A binder at this site on the DHH family phosphoesterase from Tetragenococcus muriaticus has to cover a largely helical surface where leucine, valine, methionine and tyrosine lie among serines and acidic residues. The chemical problem is to bury the greasy parts without stranding polar groups away from water. The starting design was an 82-residue minibinder that lay against the site mainly through its first helix. All structures and effects here were computed, with each outcome decided by a prediction and none by an assay.

Target sequence: MRYLLSSDLDSYLQMSELVARSEYVTKNIVVAVASQNEIYDNITASKAADTLLSMNDIEAAFVITKQREQEISINARSTGNINVQRIMEKLGGGGHFSNAATQIKDKSVENVRKMLINELKQLNEKE

Starting binder: MRRRQDRNIIRALLLNLYDFLSEINSDSSEVIKIAFELAKKPVSDSPELKEEFDEILEDFESSDGGGMSKEEFKEYLRSLVR

Structure prediction before any mutation:
């Protein structure tokens, strides 16, 4: 029987909170927004995004967390049908087609959620 | 579609908790029970998610789910999103 370290349990409970806080933007895209009052490390946020991406019919997942004071992070993952690199670049970040991120200073998690939703809706608009 | 979306979230939540707990406890039925208990707090802030979670828990308890293996539980969870 293994011993459970309290930091491992805390990380899994934080991940569970993020999964439960996820919301669909479209039928194939989910966004999870963490509490403004909690600090996450990047590994926990990245694992949460991977977990959300594993959900049935999900093609892209975005996790919004505060990882440092006055800085909000987005961790983005996709299956390969949605270019998350391009979306993160529009918000000042970057990465790879299916694995990208951004950091945004001096915004709340709610402000960053709205910025991300606006970018996601613009990608789906027909004009 | 909202109900199916909520079940998809609940499946992901329970599977994540199950996978973590199964590394420290080989008793699958106990792991399943603890996973449901730990999921109660994360779902509590969303009335819609909580309602769906409570229905799943009631269904699981009434279906005599004790003794499920890891693979049986994963298949049960997959059935929730069909």
């Amino acid at each position: 029987m293994r011993y459970l370290l309290s930091s491992d349990l805390d990380s899994y409970l934080q991940m569970s909170e993020l999964v439960a806080r996820s919301e669909y933007v479209t039928k194939n895209i989910v966004v999870a927004v963490a509490s403004q009052n909690e600090i996450y490390d990047n590994i926990t946020a990245s694992k949460a995004a991977d977990t959300l991406l594993s959900m049935n019919d999900i093609e892209a997942a975005f996790v919004i967390t505060k990882q440092r004071e006055q800085e909000i992070s987005i961790n983005a993952r996709s299956t390969g049908n949605i270019n998350v690199q391009r979306i993160m670049e529009k918000l000042g970040g970057g990465g790879h087609f299916s694995n990208a991120a951004t950091q945004i200073k001096d915004k709340s998690v709610e402000n960053v959620r709205k910025m991300l939703i606006n970018e996601l809706k613009q990608l789906n608009e027909k004009e | 579609m909202r109900r199916r979306q909520d079940r998809n979230i609940i499946r992901a939540l329970l599977l994540n908790l199950y996978d973590f707990l199964s590394e420290i406890n080989s008793d699958s039925s106990e792991v399943i029970k603890i996973a449901f208990e730990l999921a109660k707090k994360p779902v509590s802030d969303s009335p819609e998610l909580k309602e769906e979670f409570d229905e799943i828990l009631e269904d699981f308890e009434s279906s005599d789910g004790g003794g499920m293996s890891k693979e049986e539980f994963k298949e049960y969870l997959r059935s929730l999103v069909r």

Step 1 was p.Gln5Trp, in the binder's first helix, where the glutamine had rested on the target's Tyr24. Predicted affinity decreased. Tryptophan kept that contact and also reached the target's Lys27, so the contacts did not explain the loss. The starting design remained the current lead.

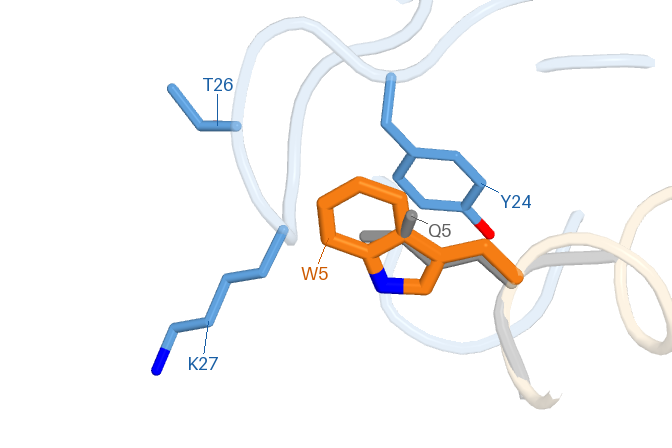
Binder p.Gln5Trp beside target Tyr24 and Lys27, with the old side chain in gray, the new one in orange and target residues in blue. In every panel, a dashed line is a polar contact in that particular model; some don't hold up in repeat predictions, and the text doesn't count them.

Step 2, p.Phe20Tyr, added a hydroxyl to a first-helix ring that lay against the target's Leu4, Asp8, Leu9 and Tyr12. Predicted binding was essentially unchanged, and the mutation was not kept. Tyrosine lost the Leu4 contact but formed a hydrogen bond to the backbone of Leu9, perhaps an even trade.

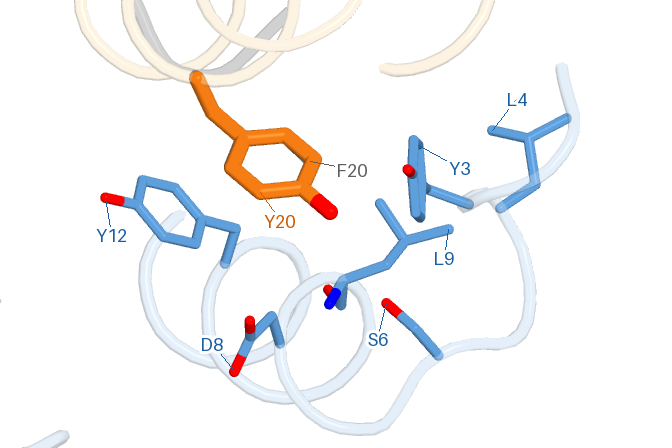
Binder p.Phe20Tyr with target Leu4, Asp8, Leu9 and Tyr12.

Step 3 replaced the same phenylalanine, with its four target neighbours, through p.Phe20Ile. This reduced predicted binding and was discarded. Isoleucine touched only the target's Tyr12, suggesting that a short, branched side chain could not span the patch as either aromatic ring had.

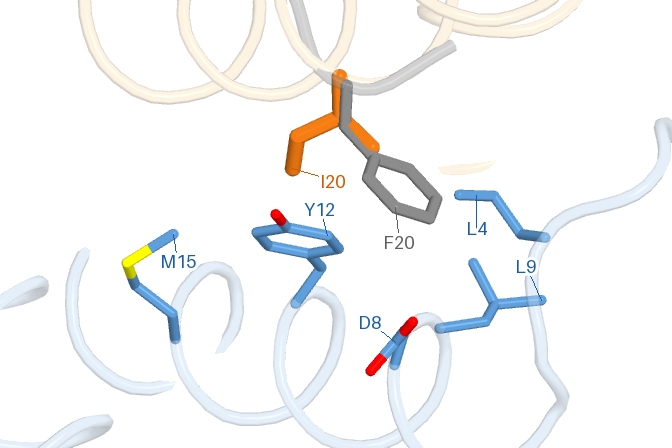
Binder p.Phe20Ile with target Leu4, Asp8, Leu9 and Tyr12.

In step 4, p.Ile9Gln altered a first-helix residue nestled against the target's Val19 and Tyr24. Predicted affinity fell sharply, so isoleucine stayed. Glutamine hydrogen-bonded to the target's Ser22 and to the backbone of Val19, Ala20 and Ser22, and touched Met55. These bonds probably failed to repay the cost of taking an amide out of water and giving up hydrophobic contact with Val19.

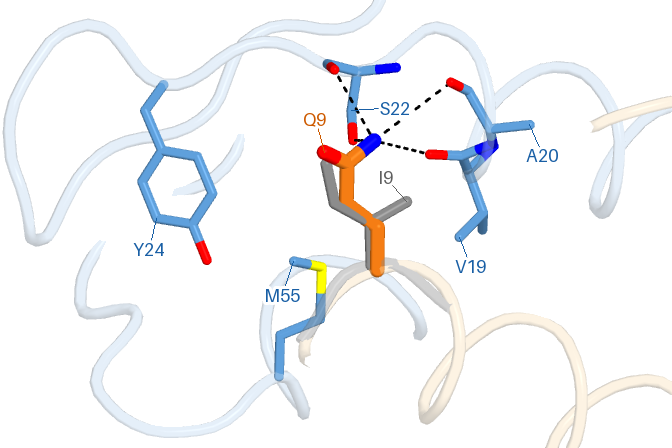
Binder p.Ile9Gln with target Val19, Ala20, Ser22, Tyr24 and Met55.

Step 5 combined p.Ala12Arg + p.Leu49Ile. The binder's Ala12, in the first helix, had sat against the target's Met55, and its Leu49, in the third, against Ala20. Predicted binding was greatly reduced and the pair was dropped. The complex could not be modelled reliably, leaving the new contacts unknown. A long, charged arginine may not have fitted where a methyl group had, but neither mutation was tested alone.

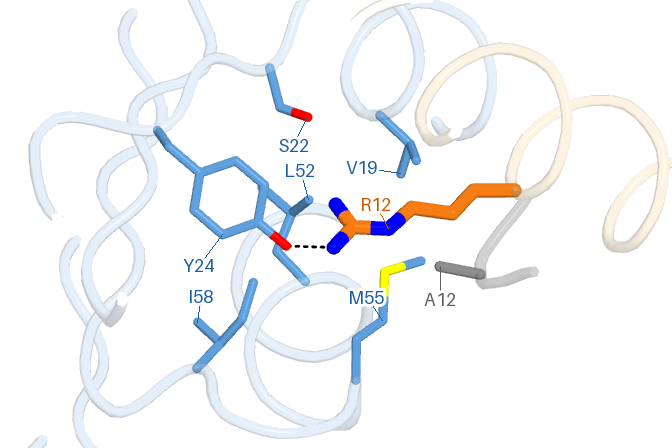
Binder p.Ala12Arg with target Val19, Tyr24, Leu52 and Met55.

Step 6 was p.Arg11Lys + p.Phe20Tyr, both in the first helix. Arg11 had no stable partner on the target, while Phe20 covered the patch around the target's Leu9 and Tyr12. Predicted affinity increased, and this design became the current lead. Lys11 formed a hydrogen bond to the target's Asn56, and Tyr20 behaved as in step 2. Since tyrosine alone had been neutral, the lysine was the likelier source of the gain, though the two may have cooperated.

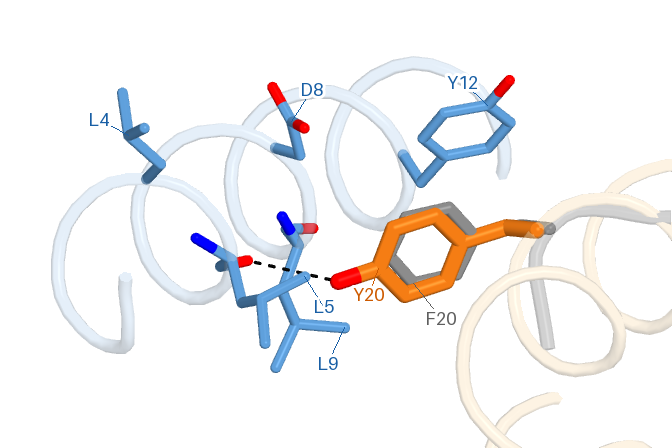
Binder p.Phe20Tyr with target Leu5, Asp8, Leu9 and Tyr12.

Step 7, p.Val43Ala + p.Leu49Thr, shrank two binder side chains near the target's Ala20. Val43 in the second helix had only grazed it, whereas Leu49 had leaned on it. Binding was predicted to weaken, and neither mutation was retained. Ala43 still grazed Ala20, but Thr49 made no lasting contact. The binder's Leu17 gained the target's Ser16 as Pro42 lost it, and a salt bridge from binder Lys41 to target Glu17 disappeared. Lost hydrophobic cover was a plausible cause, although it could not be assigned to one mutation.

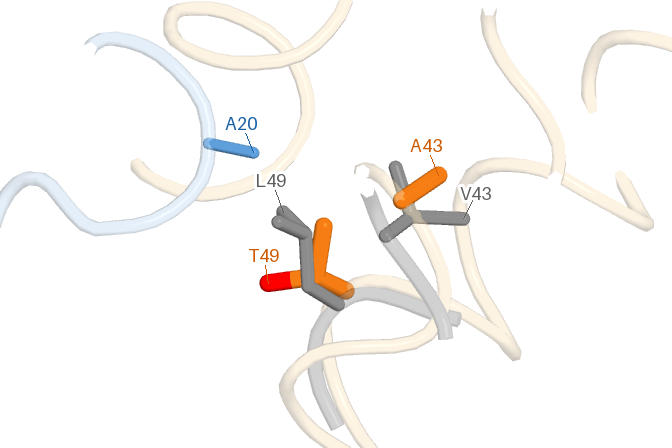
Binder p.Val43Ala + p.Leu49Thr with target Ala20.

Step 8 introduced p.Ser62Ala + p.Ser69Thr, in the binder's third helix and a loop, where neither serine had a regular target contact. Predicted binding stayed about level, and the current lead stood. The replacements made no steady contacts either, which probably accounted for the lack of effect.

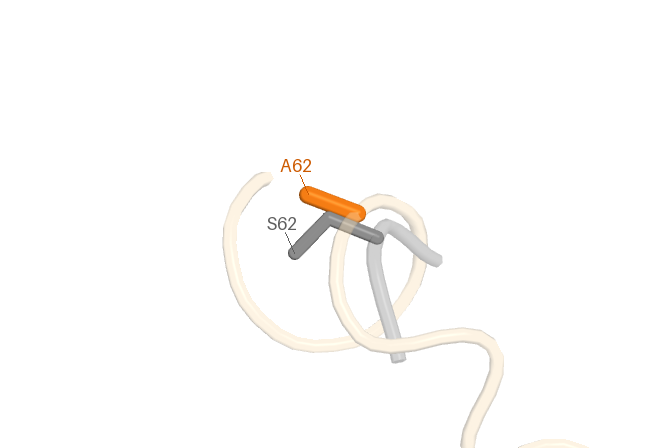
Binder p.Ser62Ala, with no target residue near enough to be drawn.

Step 9, p.Leu13Ile, moved the branch point of a first-helix side chain that had touched the target's Ser16. Predicted binding improved, and the mutation was carried forward. Ile13 lay on the target's Val19 and Ala20 instead, apparently a better match for a hydrocarbon than the polar serine. The binder's Leu38 also picked up the target's Leu13, while its Ile9 lost Tyr24.

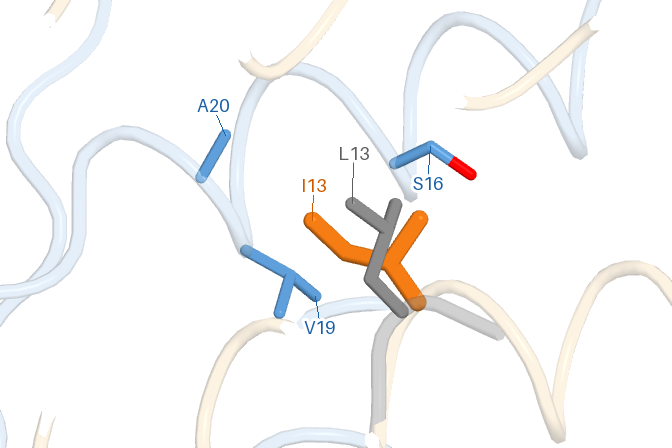
Binder p.Leu13Ile with target Ser16, Val19 and Ala20.

In step 10, p.Asn16Leu replaced a first-helix amide that had pressed on the target's Tyr12. Predicted affinity rose, making this the current lead. Leucine kept Tyr12 and added the target's Met15 and Ser16, although binder Pro42 lost contact with target Glu17. Asparagine had made no hydrogen bond to the target, so a similarly sized nonpolar group probably buried more surface at little cost.

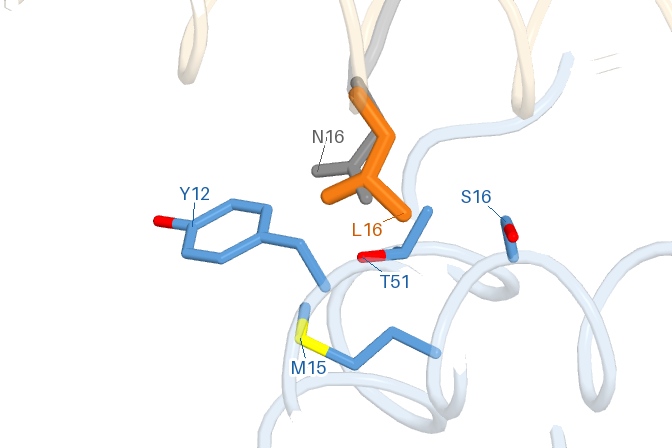
Binder p.Asn16Leu with target Tyr12, Met15 and Ser16.

Step 11 paired p.Leu16Pro + p.Leu49Phe, changing the leucine on the target's Tyr12, Met15 and Ser16 and the one on its Ala20. Predicted affinity decreased, and both leucines stayed. Pro16 held Tyr12 and Met15 but not Ser16, while Phe49 still touched Ala20. Proline lacks the backbone NH that a helix needs and may have strained the first helix, though the phenylalanine could also have contributed.

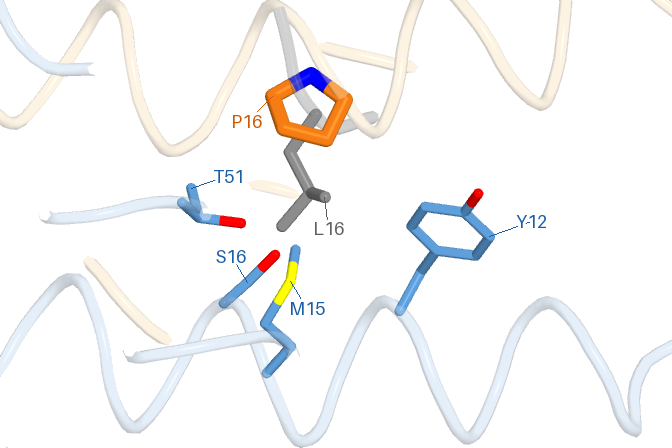
Binder p.Leu16Pro with target Tyr12, Met15 and Ser16.

Step 12 was p.Ile9Lys, at an isoleucine that by then touched only the target's Val19. There was no clear change in predicted binding, and it was not adopted. Lysine kept Val19 and hydrogen-bonded to the backbone of the target's Ser22, while contact with target Ser16 passed from binder Leu16 to Ile13. Its long hydrocarbon stem may have stood in for isoleucine in a way glutamine had not, although the two were tried on different leads.

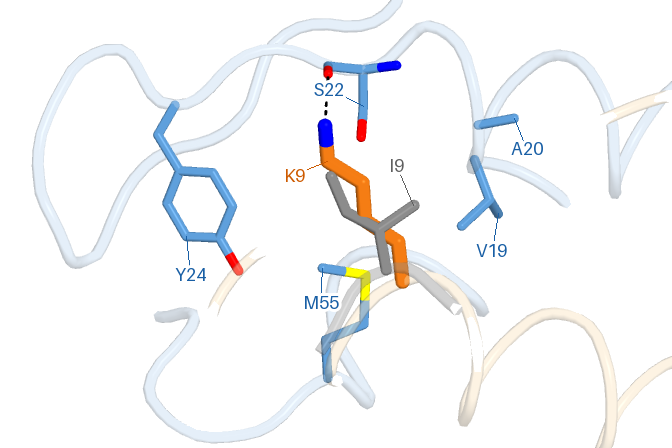
Binder p.Ile9Lys with target Val19, Ala20 and Ser22.

Step 13, p.Ile34Val, trimmed a second-helix residue that had no consistent contact with the target. Predicted affinity held steady, leaving the current lead in place. Valine also stayed clear of the target, and a renewed contact between binder Pro42 and target Glu17 brought no evident benefit.

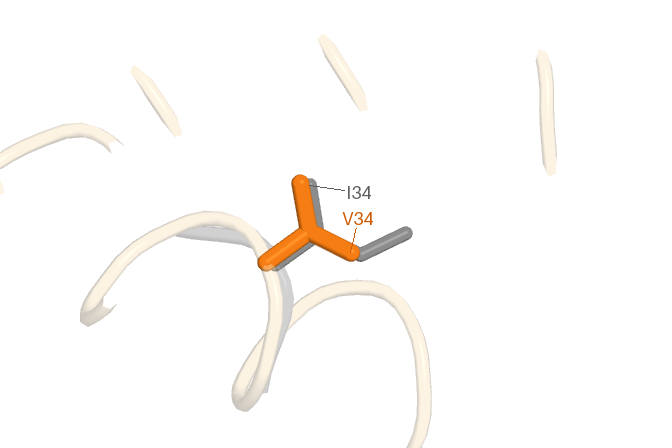
Binder p.Ile34Val, with no target residue within drawing range.

Step 14 combined p.Ile9Lys + p.Asp59Glu. Ile9 had rested on the target's Val19, and Asp59, in the third helix, had no settled target partner. Predicted binding was again about the same, and the pair was set aside. Lys9 repeated its contacts from step 12, and Glu59 found no partner, so the longer acid seemed to add nothing.

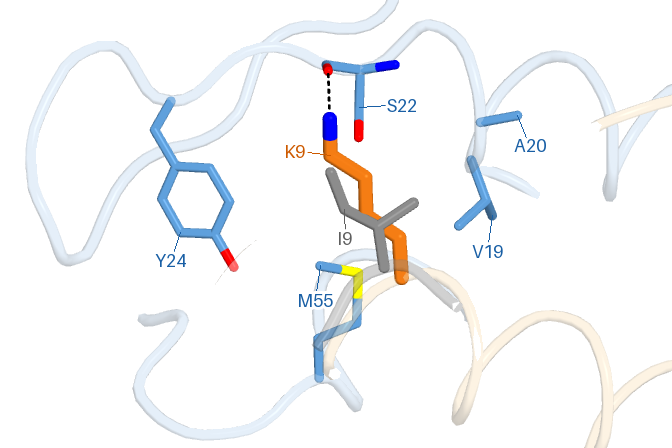
Binder p.Ile9Lys with target Val19, Ser22 and Tyr24.

In step 15, p.Ile13Phe put a ring in place of the isoleucine lying on the target's Val19 and Ala20. A large decrease in predicted affinity followed, and isoleucine was kept. Phenylalanine touched both residues plus the target's Ser16, and the binder's Ile9 and Leu17 gained contacts too. The extra contacts did not explain the result, but the ring may have been too bulky for the helices to seat well.

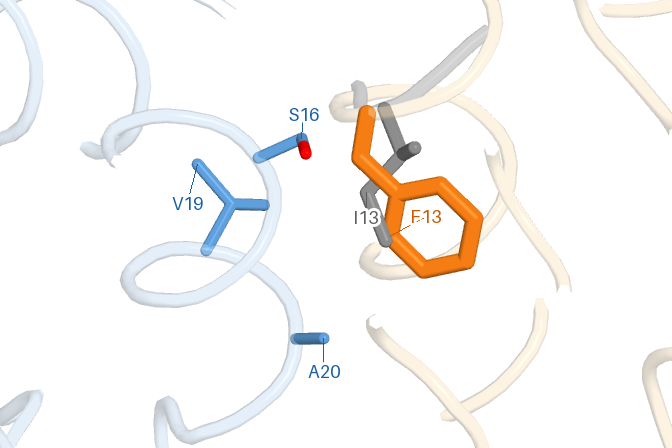
Binder p.Ile13Phe with target Ser16, Val19 and Ala20.

Step 16, p.Ile13Lys, brought a charge to the same position over the target's Val19 and Ala20. Predicted binding was much reduced, and the mutation was rejected. Lysine retained both contacts and hydrogen-bonded to the target's Ser16, which binder Leu17 gained and Pro42 lost. One hydrogen bond was probably poor compensation for partly burying a charge.

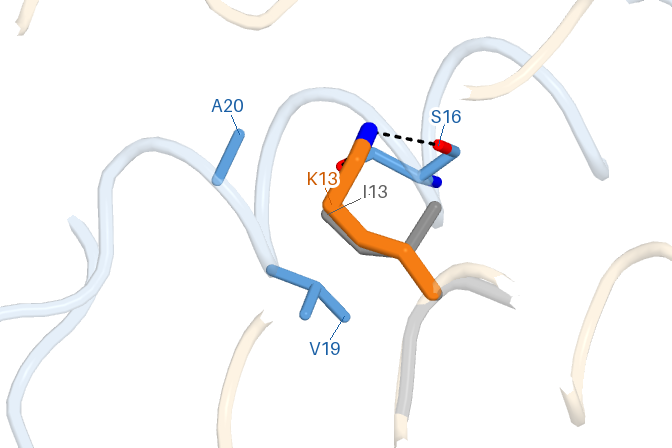
Binder p.Ile13Lys with target Ser16, Val19 and Ala20.

The best design overall came from step 10 and carried p.Arg11Lys + p.Leu13Ile + p.Asn16Leu + p.Phe20Tyr. Its interface was modelled with confidence, and its predicted binding was far better than that of the starting design.

Final binder: MRRRQDRNIIKAILLLLYDYLSEINSDSSEVIKIAFELAKKPVSDSPELKEEFDEILEDFESSDGGGMSKEEFKEYLRSLVR

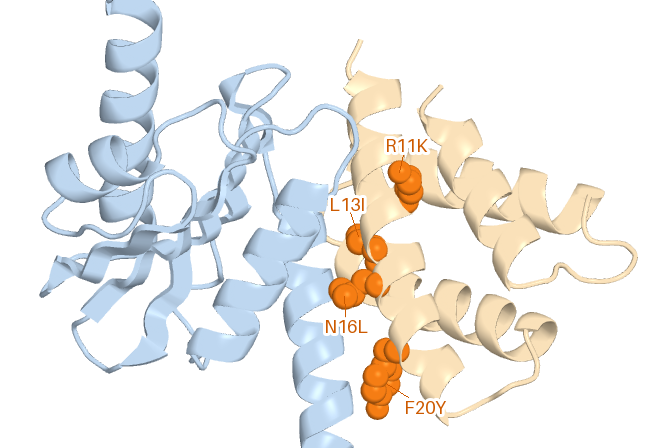
The whole final complex, with the target in pale blue, the binder in pale orange and side chains that differ from the start as orange spheres.

The predictions favored a binder whose first helix presented a well-fitted nonpolar face: isoleucine at position 13 over the target's Val19 and Ala20, leucine at 16 against Tyr12 and Met15, and either phenylalanine or tyrosine at 20 across Asp8, Leu9 and Tyr12. Position 9 accepted isoleucine or lysine, both of which kept contact with the target's Val19. Polar partners completed the interface, with binder Lys11 bonding to target Asn56, and the unvaried Arg4 and Asn8 engaging target Asp57 and Tyr24. Binder Ala12 and Leu49 seemed best left alone, though they were changed only in pairs.

The predictions disfavored a ring or a positive charge at binder position 13, glutamine at 9, isoleucine at 20, tryptophan at 5 and probably proline at 16. Conservative mutations away from the interface made little difference, and added contacts or hydrogen bonds did not raise predicted affinity as a rule: size and polarity also had to suit the surface beneath.